The target is the flagellar protein FliJ: MNEINPHEAVDFIFKHAQTFAIAKAKRVYLEEFRKSKKAILMQHSQESAVNAQERDAYSHPEYLQLLEGLRSAVEIEERLRWELISAQARIDVWRTQQANMRQEHRATKEILRMLADRDTRQ

The starting design is a 67-residue minibinder: MTIHEKLIEGFEKAKNAKTNEEKIAIYQEQIRVAREALRRGEVFPAFIDFIERAVDSLEAIIEDLSQ

This is the structural model for those sequences.
């Protein structure tokens, strides 16, 4: 179905304000938590050199697990963002279609007025 | 009733409305509620732009229904 329903698009935007805010908050939290996790894992490393401690932290299964969680959080936030952008884009297309139809309607009315005026002169 | 819930309730009412005049009245109330929420700082900052655009879209829908 190619018909655009602007009411449904606006409803989608209203319904997902909270869901998007939660998704963004989770992604932001995980980005900051990643820094804390790295520091904790460096602290537990048996290495004495900072560079070696960093290698231990970055390769740690818990760090890799956090990265997968962050990937998922980014995916959810971006999916919601693009769905919201898509809803707005559908409304923008609908607005253009309505403007085009109004212009065509005005043009048709002018032609019919001119034809009526011509007939009256007869 | 939260501002979010009021906006959703308004949309459900508009789905059940029988006339364009009823829909227009409901959408005008949604615009008022949304603008008040924006003014009071009750909209999450990350969503302000989407809400402002939704208000503009409701205005366009009202104009169409008024034709």
């Amino acid at each position: 179905m190619n018909e655009i329903n602007p009411h449904e698009a606006v409803d989608f935007i209203f319904k997902h304000a909270q869901t998007f805010a939660i998704a963004k908050a989770k992604r932001v939290y995980l980005e900051e938590f990643r820094k804390s996790k790295k520091a904790i894992l460096m602290q537990h490393s048996q290495e004495s050199a900072v560079n070696a401690q960093e290698r231990d932290a970055y390769s740690h299964p818990e760090y890799l697990q956090l990265l997968e969680g962050l990937r998922s959080a980014v995916e959810i936030e971006e999916r919601l963002r693009w769905e919201l952008i898509s809803a707005q884009a559908r409304i923008d297309v609908w607005r253009t279609q309505q403007a085009n139809m109004r212009q065509e309607h005005r043009a048709t009315k002018e032609i019919l007025r001119m034809l009526a005026d011509r007939d009256t002169r007869q | 009733m939260t501002i979010h819930e009021k906006l959703i309730e308004g949309f459900e009412k508009a789905k059940n409305a029988k006339t364009n005049e009823e829909k227009i009245a409901i959408y005008q109330e949604q615009i008022r509620v949304a603008r008040e929420a924006l003014r009071r700082g009750e909209v999450f900052p990350a969503f302000i732009d989407f809400i402002e655009r939704a208000v503009d879209s409701l205005e366009a829908i009202i104009e169409d229904l008024s034709q």

All structures and binding changes here come from computer prediction, not from experiments.

The binder has three helices, and helix 3 makes most of the contact, running from target A17 and F20 past L84 and Q88 to W94 and R95. Binder helices 1 and 2 lie against target H7, D11 and K15. Target F14 sits in the middle, surrounded by binder L7, Q30, I51, A54 and L58.

## Round 1

The binder takes four swaps: L7→I, F50→L, R53→K and D64→N. The old residues touch, respectively, target F14, the L84/I85 pair, Q88 and W94. The set is predicted to impair binding, so the starting design stays. No reliable bound arrangement emerges, and no single swap can be blamed.

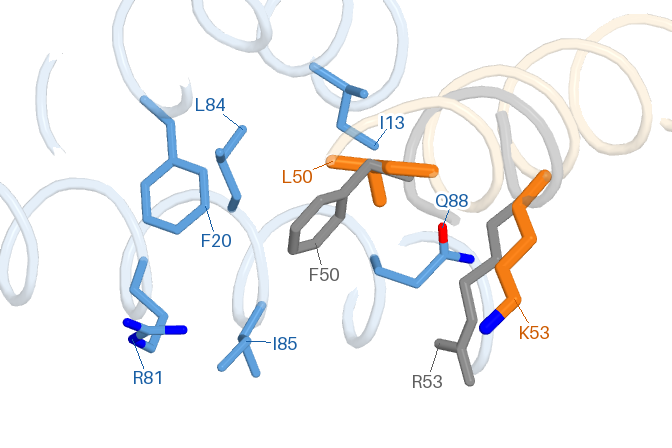
F50→L and R53→K near target L84, I85 and Q88, with old side chains gray, new ones orange and target residues blue. In every panel, a dashed line is a polar contact in that particular model; the text counts only contacts that most of the models share.

## Round 2

F50→K and R53→S replace residues resting on target L84, I85 and Q88. The modelled interaction gets much weaker, and both are dropped. The binder's placement becomes uncertain, though a charged lysine would plausibly suit the hydrophobic L84/I85 patch poorly.

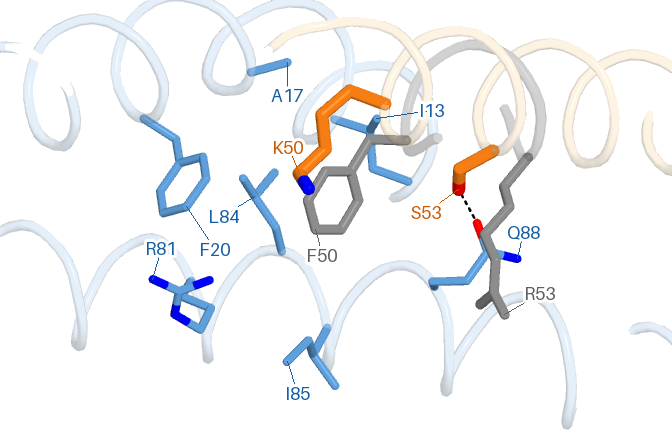
F50→K and R53→S beside target F20, L84, I85 and Q88.

## Round 3

L58→T changes a contact with target V10 and F14, and A60→S one with target R95. The pair is predicted to diminish binding and is set aside. There is no dependable structure to inspect, but both swaps add hydroxyls where nonpolar surface may be preferred.

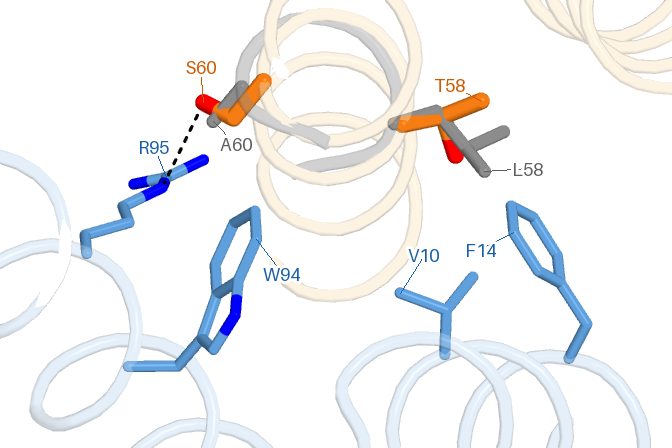
A60→S and L58→T with target V10, F14, W94 and R95.

## Round 4

I3→Y alters a residue with no steady target contact, while Y27→R replaces a helix 2 tyrosine that lies against target H7 and hydrogen-bonds to it. Together they are predicted to improve binding, giving the best design so far.

Binder R27 keeps the hydrogen bond and adds a salt bridge to target D11, and binder E63 gains one to target R102. Binder Y3 stays unengaged, so the charge pairing at position 27 is the likelier cause, though it is not tested alone.

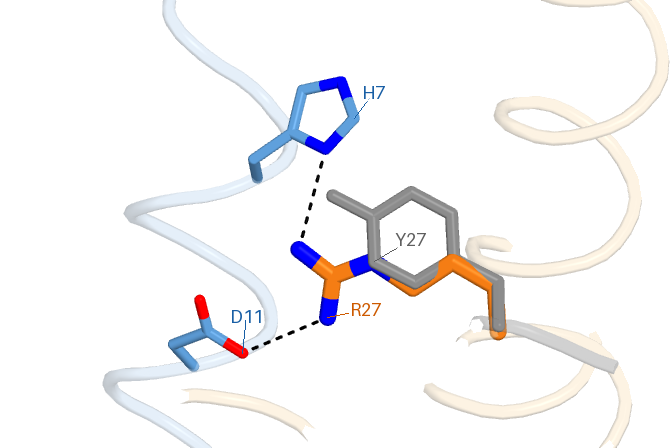
Y27→R next to target H7 and D11.

## Round 5

The swaps are I8→P, A60→L, D64→E and L65→F. Binder I8 touches target K15, A60 meets target W94 and R95, D64 shares W94, and L65 grazes target H7. The combination is predicted to be harmless but no better, and is not kept.

Binder P8 and L60 hold the same partners, E64 loosens and F65 settles onto target H7. Among other changes, binder H4 loses its hydrogen bond to the target F14 backbone. Gains and losses may cancel.

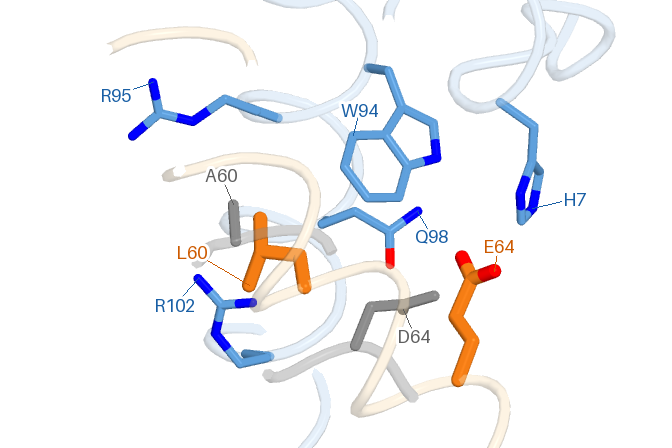
A60→L and D64→E near target W94, R95 and Q98.

## Round 6

A60→Q alone lengthens the side chain facing target W94 and R95. It is predicted to be harmful, so alanine stays. Glutamine touches the same residues, leaving no obvious explanation; perhaps its polar amide is costly to shield from water there.

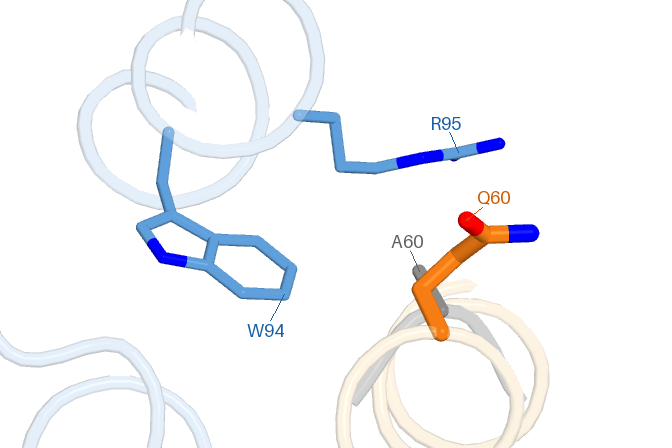
A60→Q against target W94 and R95.

## Round 7

F50→Y adds a hydroxyl to the ring on target L84 and I85, and E63→W replaces the salt-bridge partner of target R102. The modelled interaction gets weaker, and neither is kept. Binder Y50 loses target I85, while W63 touches target R102 without pairing its charge. Either loss could matter.

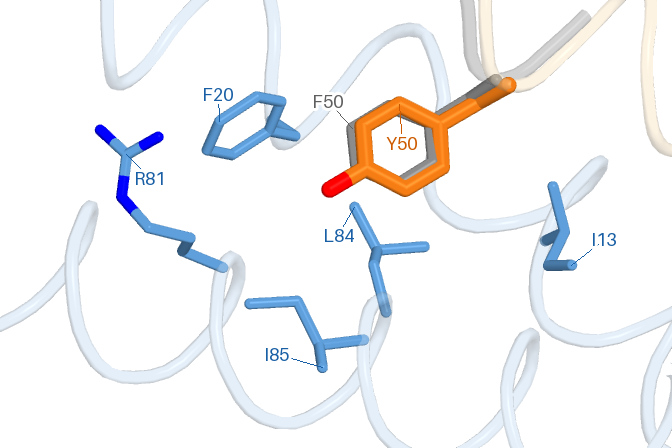
F50→Y among target F20, R81, L84 and I85.

## Round 8

This round combines L7→M, F47→W, I61→L and Q67→D. Binder L7 touches target F14; F47 touches target I13, A17 and L84; I61 touches target P6, H7 and W94; and Q67 brushes target R102. The set is predicted to be damaging and is discarded.

Binder M7 and L61 keep their partners, and D67 forms a salt bridge with target R102. Binder W47 trades target I13 for F20 and A21, so its larger ring may fit awkwardly, but the four effects cannot be separated.

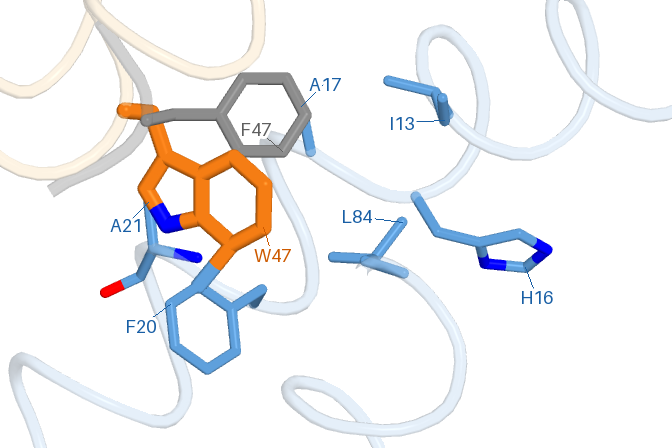
F47→W near target I13, A17, F20, A21 and L84.

## Round 9

Q30→I replaces a helix 2 residue in light contact with target D11 and F14. The swap is predicted to diminish binding, and glutamine stays. Isoleucine only skims F14, and the salt bridges of binder R27 and E63 both disappear. A polar neighbor may help hold R27 against target D11.

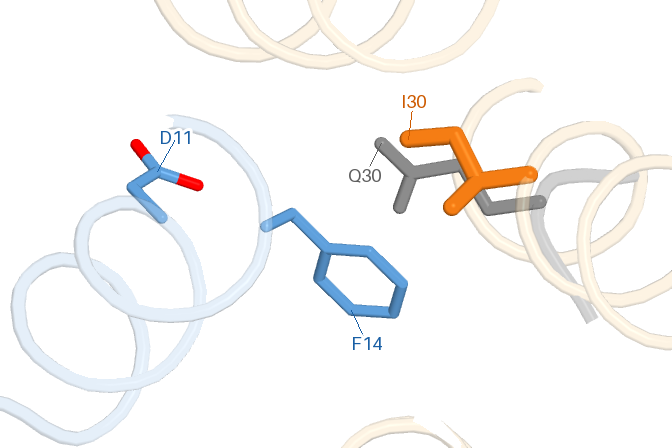
Q30→I beside target D11 and F14.

## Round 10

Helix 3 takes R53→Q, D56→A, A60→I and E63→F. Binder R53 rests on target Q88, D56 grazes target R95, A60 meets target W94 and R95, and E63 pairs with target R102. These swaps are predicted to impair binding severely and are dropped. No trustworthy placement results. Removing two acids near the target's arginines is one possible cause.

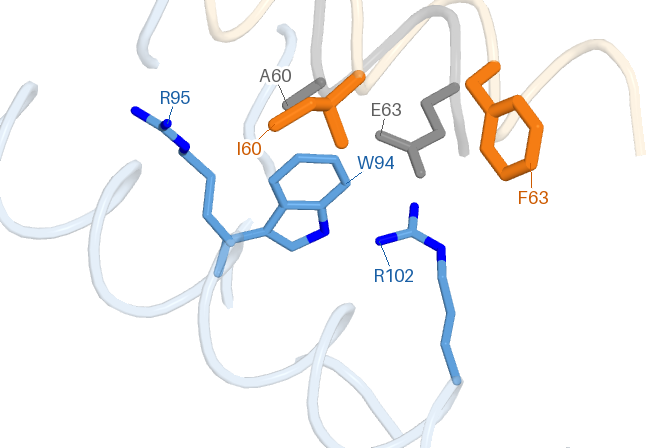
A60→I and E63→F with target W94, R95 and R102.

## Round 11

I8→Y puts a ring at the helix 1 position touching target K15. The modelled interaction weakens, so isoleucine remains. Tyrosine still reaches that lysine, while binder H4 loses its hydrogen bond to target F14. That bond also vanishes without a net penalty in round 5, so the contacts do not settle the cause.

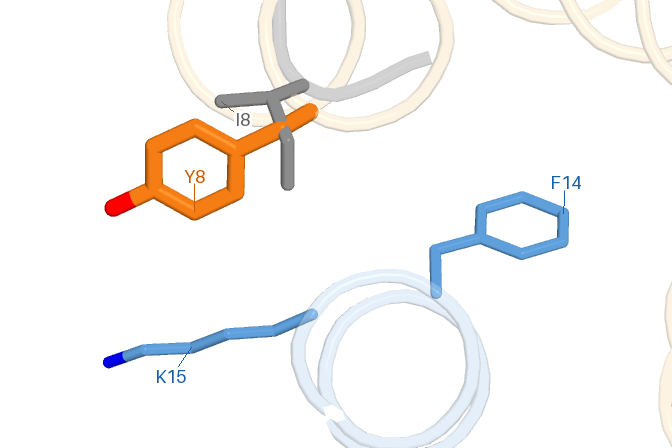
I8→Y near target F14 and K15.

## Round 12

F11→G removes the helix 1 side chain lying on target D11. This is predicted to boost binding and becomes the best design so far. Glycine hardly reaches D11, binder I61 adds contact with target V10, and binder H4 again loses its bond to target F14. The bulky ring was probably a poor neighbor for the charged aspartate.

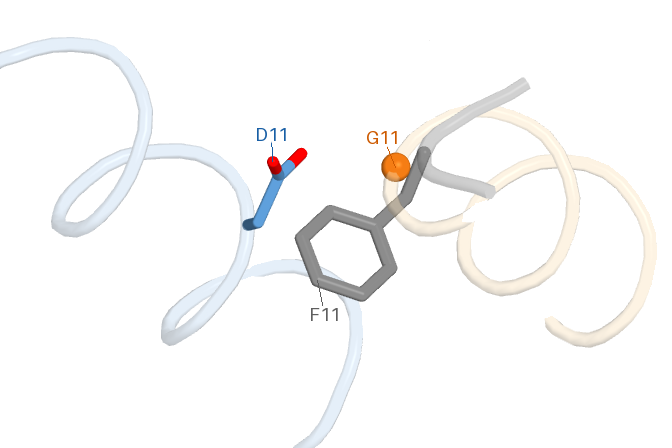
F11→G facing target D11.

## Round 13

F44→I, L58→Y, A60→M and I61→L come together. Binder F44, in a loop, touches target A21; L58 covers target V10 and F14; A60 meets target W94 and R95; and I61 nestles among target P6, H7, V10 and W94. The group is predicted to be harmful and is not carried forward.

The binder shifts, with I44 disengaging, Y58 losing target F14 and L61 losing target W94. The altered shapes may keep helix 3 from seating as before.

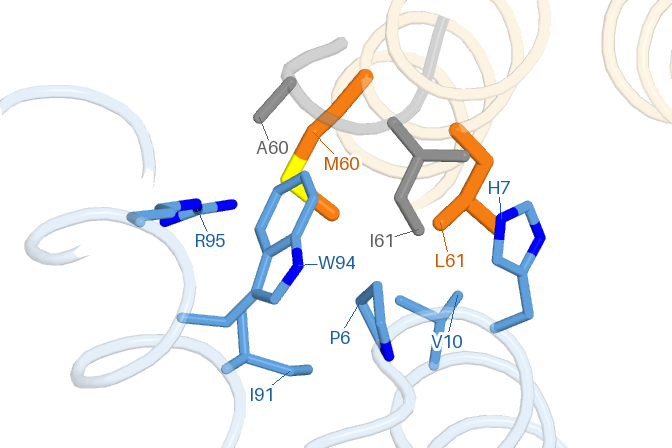
I61→L and A60→M among target P6, H7, V10, W94 and R95.

## Round 14

D64→E extends the acid beside target W94 by one carbon. It is predicted to be tolerated, with no clear gain, so aspartate stays. Glutamate touches target W94 and Q98, suggesting room for either length.

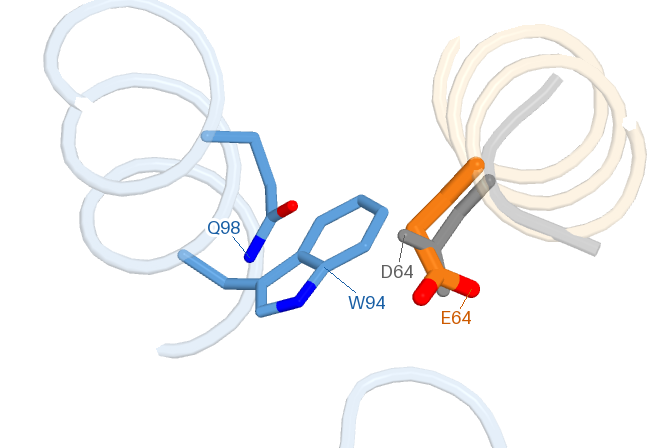
D64→E beside target W94 and Q98.

## Round 15

The swaps are L7→Y, G11→R, L58→W and I61→M. Binder L7 and L58 flank target F14, L58 and I61 share target V10, I61 also meets target P6, H7 and W94, and G11 skims target D11. The modelled interaction gets far weaker, and all four are dropped. The binder cannot be placed with confidence; crowding around target F14 and D11 is a reasonable guess.

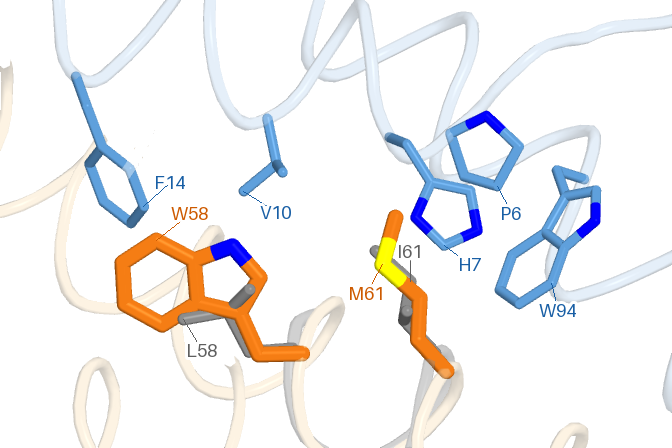
I61→M and L58→W laid onto the earlier design's pose, with target P6, H7, V10, F14 and W94.

## Round 16

This round makes Y3→W, H4→E, G11→A and F47→A. Binder Y3 has no steady partner, H4 hydrogen-bonds to target Q18, G11 grazes target D11, and F47 touches target I13, A17, F20 and L84. The set is predicted to be advantageous and becomes the best design so far.

Binder W3 and E4 lie against target Q18, A11 against target D11 and A47 against target A17. Binder F44 gains a backbone hydrogen bond to target Q18, and F50 reaches target F20. Shrinking position 47 may let its neighbors settle closer, though no swap is isolated.

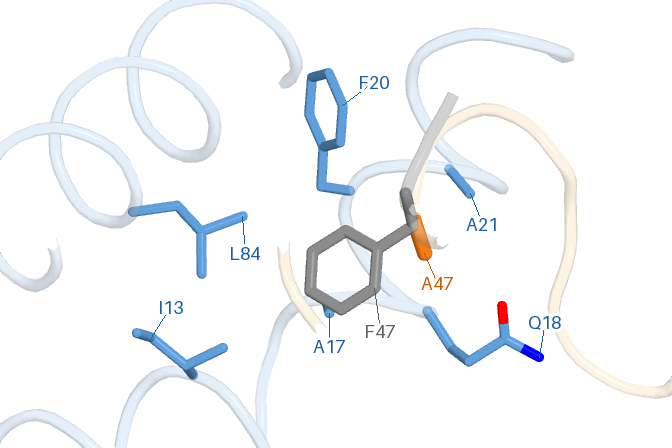
F47→A near target I13, A17, Q18, F20 and L84.

## Round 17

W3→Y and F44→D change two residues touching target Q18, with binder F44 also covering target A21 and I22. Predicted binding is about unchanged, and the pair is not adopted. Binder Y3 only brushes Q18, and D44 retains just target A21, suggesting that these edge contacts are dispensable.

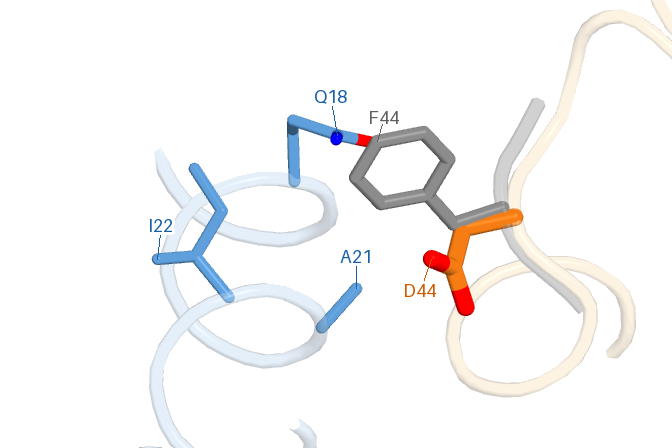
F44→D beside target Q18, A21 and I22.

## The resulting design

The best design overall comes from round 16: MTWEEKLIEGAEKAKNAKTNEEKIAIRQEQIRVAREALRRGEVFPAAIDFIERAVDSLEAIIEDLSQ

It differs from the start by I3→W, H4→E, F11→A, Y27→R and F47→A, and is predicted to bind far better, with a confidently modelled interface.

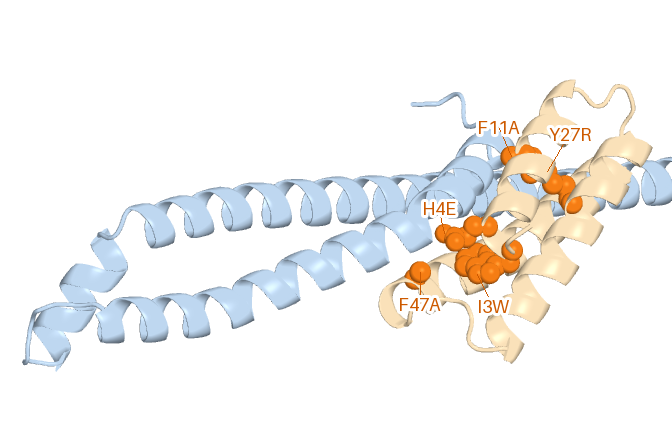
The final complex, with the target pale blue, the binder pale orange and side chains that differ from the start as orange spheres.

## What FliJ wants from a binder

The predictions favor a hydrophobic core of moderate bulk: binder L7, I51 and L58 around target F14, I61 among target P6, H7, V10 and W94, and phenylalanine at 50 on target L84 and I85. Every variant changing binder 7, 50, 58 or 61 fares worse, although always alongside other swaps.

Around that core, they favor arginine at binder 27 opposite target D11, glutamine nearby at 30, and probably acids facing target R95 and R102. Small side chains suit binder 11 and 60 and, on less direct evidence, 47. Binder 64 accepts either acid, and 3 and 44 appear permissive.

The single swaps argue against phenylalanine at binder 11, tyrosine at 8, isoleucine at 30 and glutamine at 60. The grouped swaps also suggest avoiding charge at binder 50 and large rings crowded around target F14.